A glutaredoxin from Clostridia posed a problem of mixed chemistry. At the site in question, acidic and basic side chains lay among aromatic and aliphatic ones, across helices, strands and loops, so an antibody Fv had to cover nonpolar surface while finding partners for charges and backbone groups. All structures and judgments of binding reported here came from computation, and none from experiment.

Target sequence: MVEITVFGSGDSRGHEGCNCGCGHAHSMREAAEVLKKALLEKFGDQVSFRYVDVFSEDIMDFPDVMKVMNQYRLPLTVLNGEPRFHGGLSFDKISAAVAELLGVV

Starting Fv: VH: QITLKESGPTLVKPTQTLTLTCTFSGFSLSAYEVMVSWIRQPPGKALEWLASILFARMKVNNPSLKSRLTVTKDTSKNQVVLTMTNMDPVDTATYYCARFQPGSSSGEDGGIWGQGTLVTVSS VL: DIQMTQSPSSLSTSVGDRVTITCRASQDVDNQLAWYQQKPGKAPKLLIYAADNLASGVASRFSGSGSGTDFTFTISSLQPEDVATYFCQQNWDLRLTFGQGTKLEIK

This is the structural model for those sequences.
Amino acid sequence: MVEITVFGSGDSRGHEGCNCGCGHAHSMREAAEVLKKALLEKFGDQVSFRYVDVFSEDIMDFPDVMKVMNQYRLPLTVLNGEPRFHGGLSFDKISAAVAELLGVV
Amino acid sequence: QITLKESGPTLVKPTQTLTLTCTFSGFSLSAYEVMVSWIRQPPGKALEWLASILFARMKVNNPSLKSRLTVTKDTSKNQVVLTMTNMDPVDTATYYCARFQPGSSSGEDGGIWGQGTLVTVSS
Amino acid sequence: DIQMTQSPSSLSTSVGDRVTITCRASQDVDNQLAWYQQKPGKAPKLLIYAADNLASGVASRFSGSGSGTDFTFTISSLQPEDVATYFCQQNWDLRLTFGQGTKLEIK
């Protein structure tokens, strides 16, 4: 099983109301939910997926990440504890990396 | 001014274990967690990334070398340590540590490299 | 892993000439592409980050462009001190990868 964790800023109030390209009601949390559904559809129970808002209480489970959130472009994708991608979410790239870790390709 | 300096042996025999230390000056590893990477360059060849560490539980290794590499961060000494086992003459290279801050809007914080240390592996 | 391919592998041209080096990524890296200059015996020096942003203290004759998979590095007017090897590097995938380098010489 591959553990997928996406760290992001779920604070959509600042990003929803800004011109930073985060756009119309498409928060990092919402984008991560779309990704989650797609990954679970493709891999089923071979993956687990968690979105963690770095400004929420959930970050308390990841104290080390709290220290680095200002040094990566969010969202940060972590696979089996290994940081892999940052600054955006790509279904194709994440799917390929997951397949590699599952040993199917 | 932030500086990184690699230290360790310059000559290693085949099969021995290499230990290199990257020491930070002008920046506290205990106050901030940054990505520290080890990169090597064989003479006249391309740069090859070896490993990166953000903190003890968030490491990424070059998969072709992962069984040989250990990277640790000692924030109390302001140091990052690379250990590479079973050295071979093909591992002769200049070894760099570098701080990367991907997504930083400041070029000064991105790609800060040590001066490098040449490690020769020969009998 | 994302492979970075540079073209050309070497280039010899004259002072004052425009220099163009290209870098192709095997996968989309958005704008997460950096350009470095490396002189013999020295560590790489960052010139361009995020595809088209000039690093602090870097001469304005250097520039970069591109996104996705195709990137271009330009020296608008080659100077004698620009003799070096130039590398691209992607950092979208945190398994960092570098181009093989382009060696720039003056005729």

Residues are numbered sequentially along each chain, not by an antibody scheme. Antibody residues carry the prefix VH or VL, and unprefixed residues belong to the target. In the starting model, the second VH loop faced Asp64, Val65 and Val68 on a helix, while the third VL loop ran along the strand from Pro83 to His86. Each mutant was compared with the parent, the best design up to that point.

## VL Trp92Thr

VL Trp92Thr came out far ahead in the prediction and became the parent. The tryptophan had rested against Phe85, Gly88 and Lys93, whereas threonine only grazed Arg84, Phe85, His86 and Lys93. Reduced contact did not itself explain the gain, although the bulky indole may have fitted poorly.

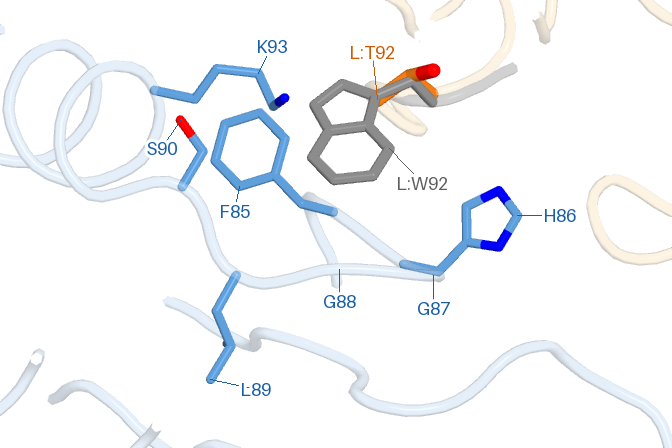
VL Trp92Thr is shown near Phe85, Gly88 and Lys93, with the old side chain gray, the new one orange and target residues blue. Here and below, any dashes link polar atoms that lie close in one sampled model; a bond that most other predictions lack is treated as absent in the text.

## VL Asp93Glu

The VL Asp93Glu mutant fell far behind in the prediction and was discarded. Both acids formed a salt bridge with Arg84 and lay against Phe85, so the contacts offered no clear cause. Possibly the extra methylene made that arrangement harder to accommodate.

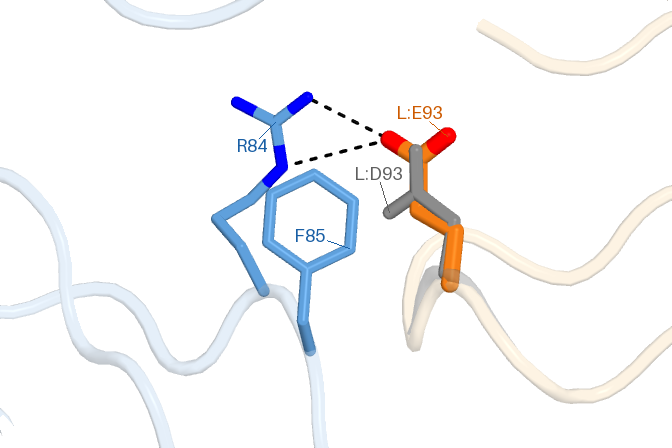
VL Asp93Glu is shown beside Arg84 and Phe85.

## VL Thr92Tyr

With VL Thr92Tyr, the design came out ahead in the prediction, and tyrosine was retained. Its ring restored the packing against Phe85, Gly88 and Lys93, and the residue formed a main-chain hydrogen bond with His86 and another bond to the backbone of Gly88. Among changes elsewhere, VL Asn31 gained a hydrogen bond to Arg73. Tyrosine plausibly supplied aromatic contact in a shape that, unlike tryptophan, also allowed polar pairing.

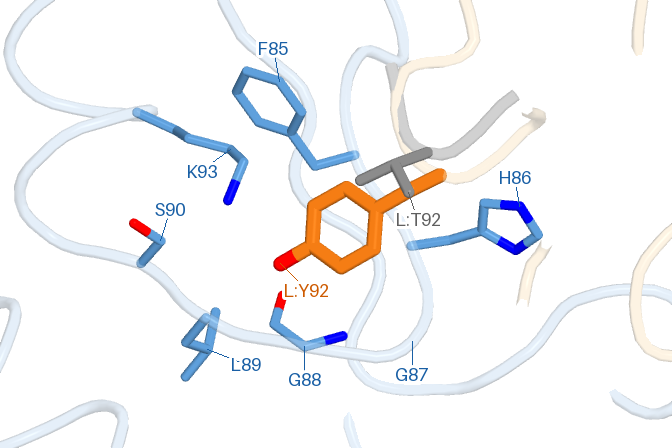
VL Thr92Tyr is shown with Phe85, His86, Gly88 and Lys93.

## VL Arg95Gln

The prediction placed VL Arg95Gln behind the parent, which was kept. Arginine had formed salt bridges with Glu82 and Glu100, despite lying close to the like charge of Arg84. Glutamine still touched Arg84 but lost both bridges, and some VH packing on Tyr72 and Pro83 also disappeared. Attraction to the acids probably outweighed the nearby repulsion.

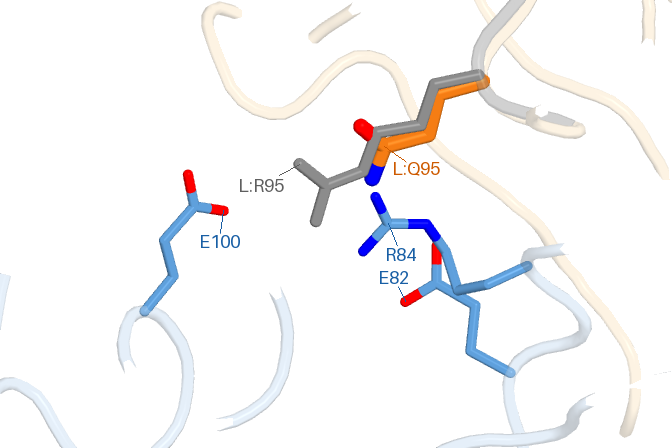
VL Arg95Gln is shown among Glu82, Arg84 and Glu100.

## VH Pro102Tyr

VH Pro102Tyr, in the third VH loop, came out ahead in the prediction and was carried forward. Proline had contacted Tyr72 and His86; tyrosine kept the His86 contact and paired its backbone with that of Gln71. Proline lacks an amide hydrogen and restricts the main chain, so its removal may have permitted this bond. Other contacts shifted too, including a new salt bridge between VL Asp1 and Arg84.

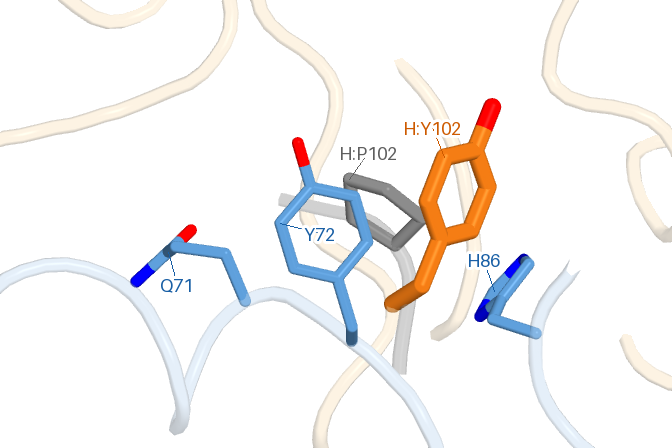
VH Pro102Tyr is shown with Gln71, Tyr72 and His86.

## VL Asp28Asn

VL Asp28Asn finished about level with the parent in the prediction and was not adopted. Both residues hydrogen-bonded to Lys93 through their own backbone, which suggested that the side-chain charge mattered little at this point in the first VL loop.

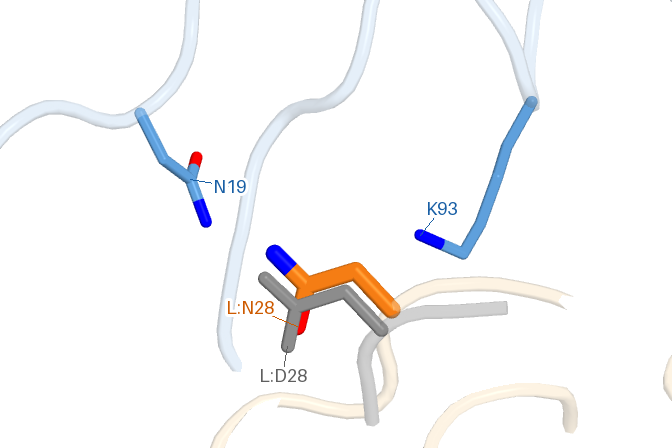
VL Asp28Asn is shown with Asn19 and Lys93.

## VL Asp93Gln

The substitution VL Asp93Gln left the design far behind in the prediction, and aspartate stayed. In the parent it had packed against Arg84 and Phe85 and paired with the arginine's charge. The mutant could not be placed reliably on the target, so loss of that charge pair remained only a plausible explanation.

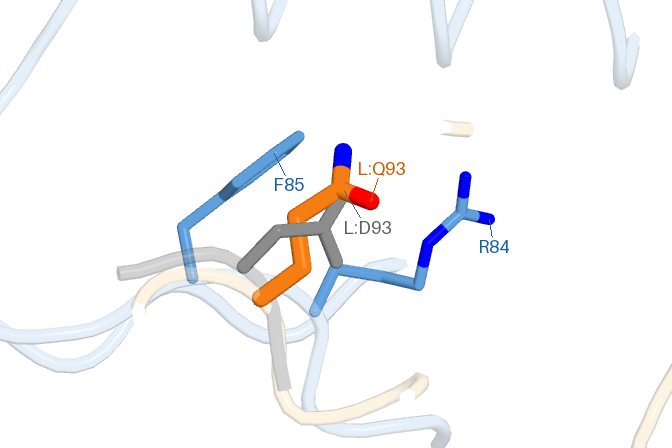
VL Asp93Gln is shown with Arg84 and Phe85.

## VL Gln32Tyr

VL Gln32Tyr came out behind in the prediction and was set aside. Glutamine had lain against Arg73 and hydrogen-bonded to both the backbone and side chain of His86. Tyrosine covered Arg73, His86 and Gly87 but bonded to the Gly87 backbone instead, while the links from VL Asn31 to Arg73, VL Asp1 to Arg84 and VL Gln27 to Lys93 were lost. Broader packing apparently failed to compensate.

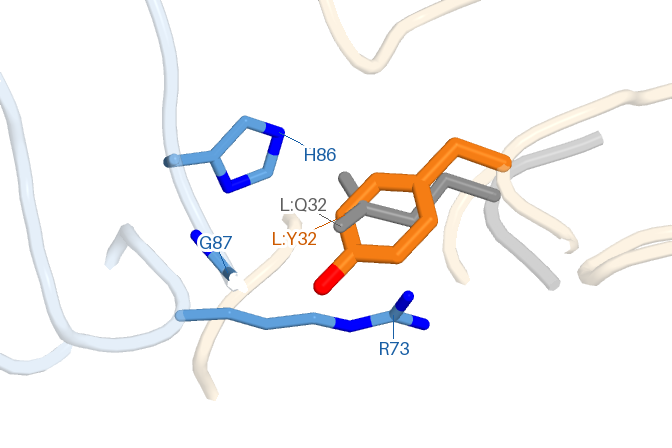
VL Gln32Tyr is shown beside Arg73, His86 and Gly87.

## VH Gly103Leu and VL Asp93Glu

Together, VH Gly103Leu and VL Asp93Glu came out far behind in the prediction, and neither was kept. Leucine settled against Asn70, Tyr72 and Arg73, in a region that glycine had scarcely reached. Glutamate preserved the contacts with Arg84 and Phe85, although VL Asp1 lost its salt bridge. Given its earlier result alone, glutamate was the likelier cause; the effect of leucine could not be separated.

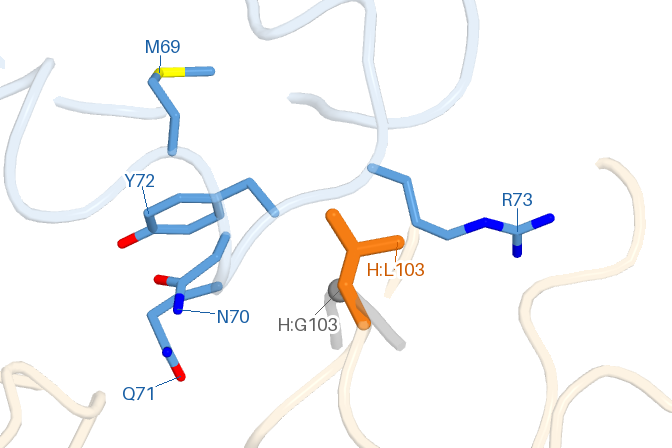
VH Gly103Leu is shown near Asn70, Tyr72 and Arg73.

## VL Asn91Leu

In the prediction, VL Asn91Leu ended behind the parent and was dropped. The backbone hydrogen bond from this position to His86 persisted, leaving the result unexplained by the contacts. A nonpolar side chain may have suited the surrounding loop less well.

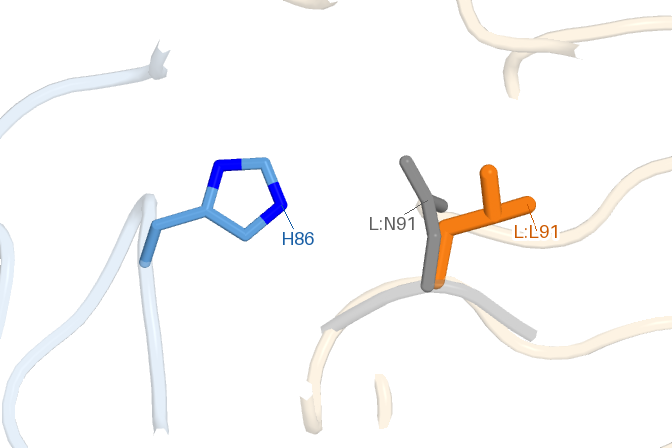
VL Asn91Leu is shown next to His86.

## VH Phe55Ser and VH Arg57Asn

The mutant combining VH Phe55Ser and VH Arg57Asn moved ahead in the prediction and became the parent. Phenylalanine had packed against Asp64 and Val68, which serine only brushed. Asparagine replaced the arginine's salt bridge to Asp64 with a hydrogen bond and close packing, and VH Met58 gained contact with Asp64 and Val65. Smaller side chains may have let the loop settle against the helix, but neither substitution could be credited alone.

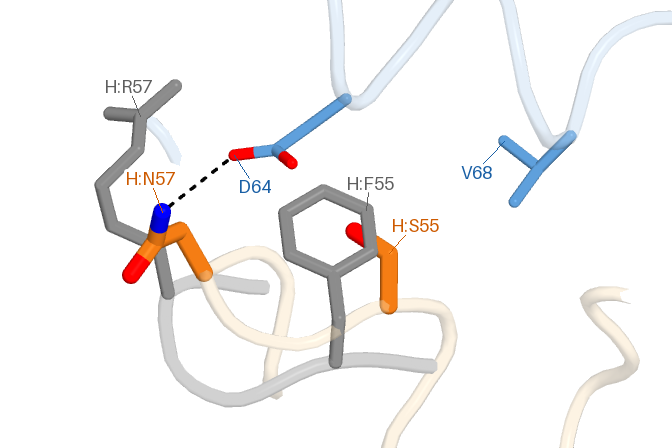
VH Phe55Ser and VH Arg57Asn are shown with Asp64 and Val68.

## VL Asn91Asp

VL Asn91Asp came out roughly even in the prediction, so asparagine remained. Aspartate kept the backbone bond to His86 and added a salt bridge to Arg73, which also gained contact with VH Tyr102 but lost its hydrogen bond to VL Asn31. These changes may have offset one another.

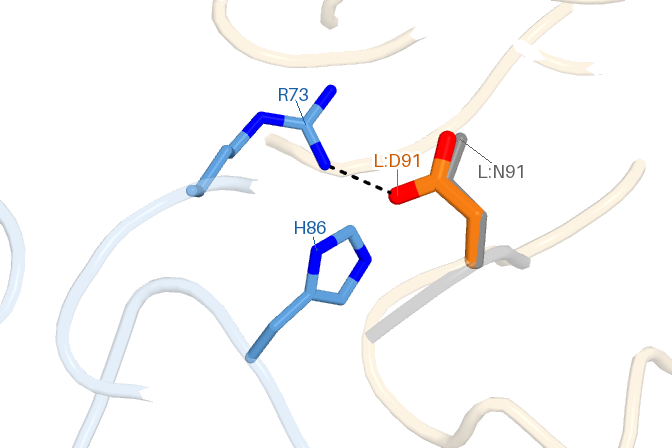
VL Asn91Asp is shown with Arg73 and His86.

## VH Asn57His and VL Asp30His

Pairing VH Asn57His with VL Asp30His put the design behind in the prediction, and the parent stood. VH His57 still touched Asp64 but lacked the asparagine's hydrogen bond. VL His30 gave up the aspartate's salt bridge with Arg73 and made only marginal contact with Gly88. Either loss, or both, could have been responsible.

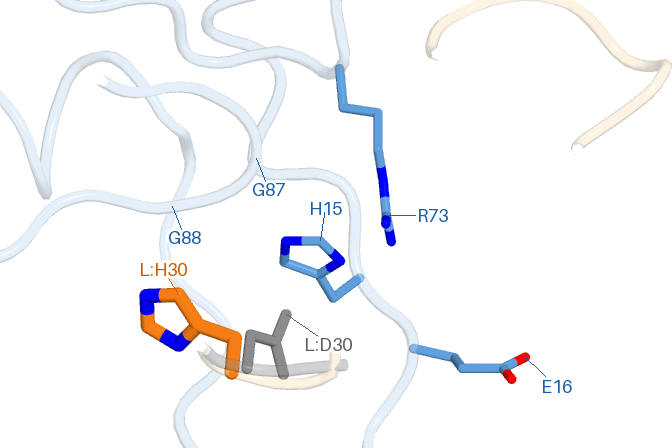
VL Asp30His is shown near Arg73, Gly87 and Gly88.

## VH Asp109Ile

The prediction scarcely distinguished VH Asp109Ile from the parent, and the substitution was not retained. Both side chains only skimmed Arg73, consistent with a peripheral position that tolerated quite different chemistry.

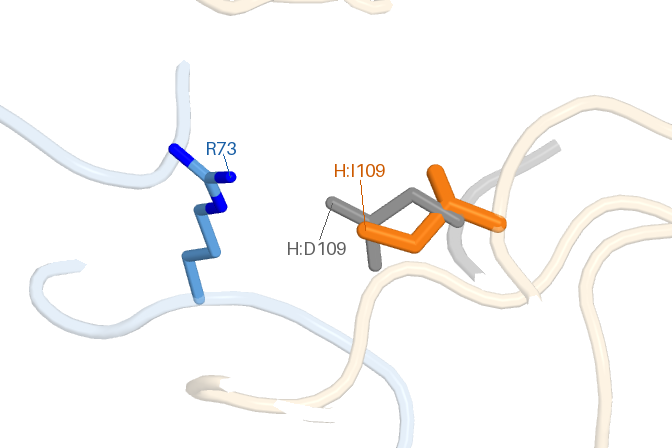
VH Asp109Ile is shown with Arg73.

## VH Met35Ile and VL Leu94Phe

VH Met35Ile with VL Leu94Phe came out about level in the prediction, leaving the parent unchanged. Isoleucine contacted Gln71, whereas methionine had lightly touched Tyr72. Phenylalanine kept the leucine's backbone pairing with Arg84 and its packing against Pro83, Arg84 and His86, but exchanged Tyr72 for Leu76. Elsewhere, VH Ser55 gained hydrogen bonds to Asp64 and VL Gln32 lost its bond to the His86 backbone, so gains and losses may have balanced.

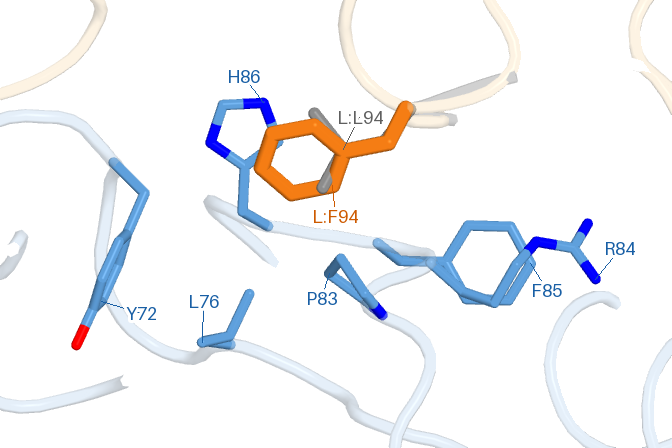
VL Leu94Phe is shown among Tyr72, Leu76, Pro83, Arg84 and His86.

## VH Lys59His and VL Asp93Ile

The combination of VH Lys59His and VL Asp93Ile finished far behind in the prediction and was rejected. Histidine, like lysine, hardly reached Glu82 and Pro83. Isoleucine stayed against Phe85 but could not form the salt bridge with Arg84, and several contacts elsewhere were lost. The earlier replacements of VL Asp93 pointed to this position as the probable cause, though isoleucine was not tested alone.

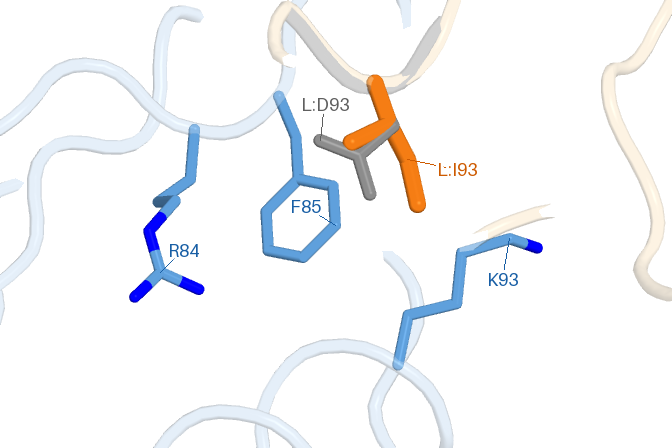
VL Asp93Ile is shown with Arg84, Phe85 and Lys93.

## The resulting design and the preferences of the site

The best design carried VH Phe55Ser, VH Arg57Asn, VH Pro102Tyr and VL Trp92Tyr, the last reached by way of threonine. It came out far ahead of the start in the prediction, with a confidently modelled interface.

Final Fv: VH: QITLKESGPTLVKPTQTLTLTCTFSGFSLSAYEVMVSWIRQPPGKALEWLASILSANMKVNNPSLKSRLTVTKDTSKNQVVLTMTNMDPVDTATYYCARFQYGSSSGEDGGIWGQGTLVTVSS VL: DIQMTQSPSSLSTSVGDRVTITCRASQDVDNQLAWYQQKPGKAPKLLIYAADNLASGVASRFSGSGSGTDFTFTISSLQPEDVATYFCQQNYDLRLTFGQGTKLEIK

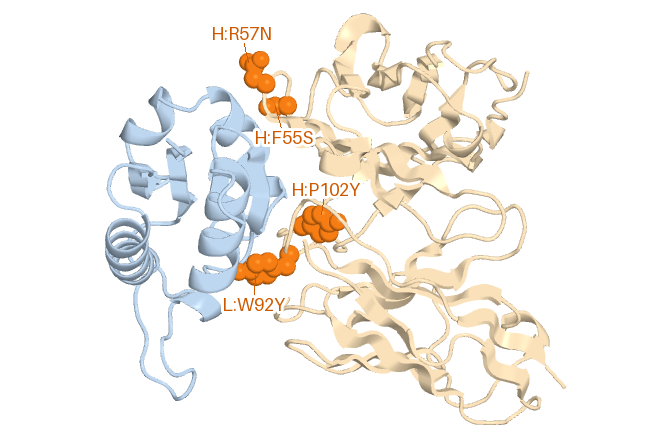
The whole complex is shown with the target pale blue, the Fv pale orange and the side chains that differ from the start as orange spheres.

The predictions favored an interface built around the third VL loop and the target strand from Glu82 to His86. The clearest preference was for the short acid VL Asp93 opposite Arg84, since every mutant that lengthened or neutralized it fell far behind. VL Tyr92 was preferred to threonine and especially to tryptophan, and VL Arg95, reaching Glu82 and Glu100, to neutral glutamine. VL position 91 accepted asparagine or aspartate better than leucine, while VL Leu94 supplied hydrophobic packing and backbone pairing that phenylalanine also provided in a double mutant.

Around this core, the predictions favored VL Gln32 over a bulky tyrosine beside His86, and VH Tyr102 over proline beside Gln71. At the helix they favored the small polar pair VH Ser55 and VH Asn57 next to the hydrophobic VH Met58, and they disfavored removing together the polar links from VH Asn57 to Asp64 and VL Asp30 to Arg73. For predicted binding, the changes to avoid were those that gave up well-placed charges or hydrogen bonds in the VL loops, even when a larger side chain covered more of the target.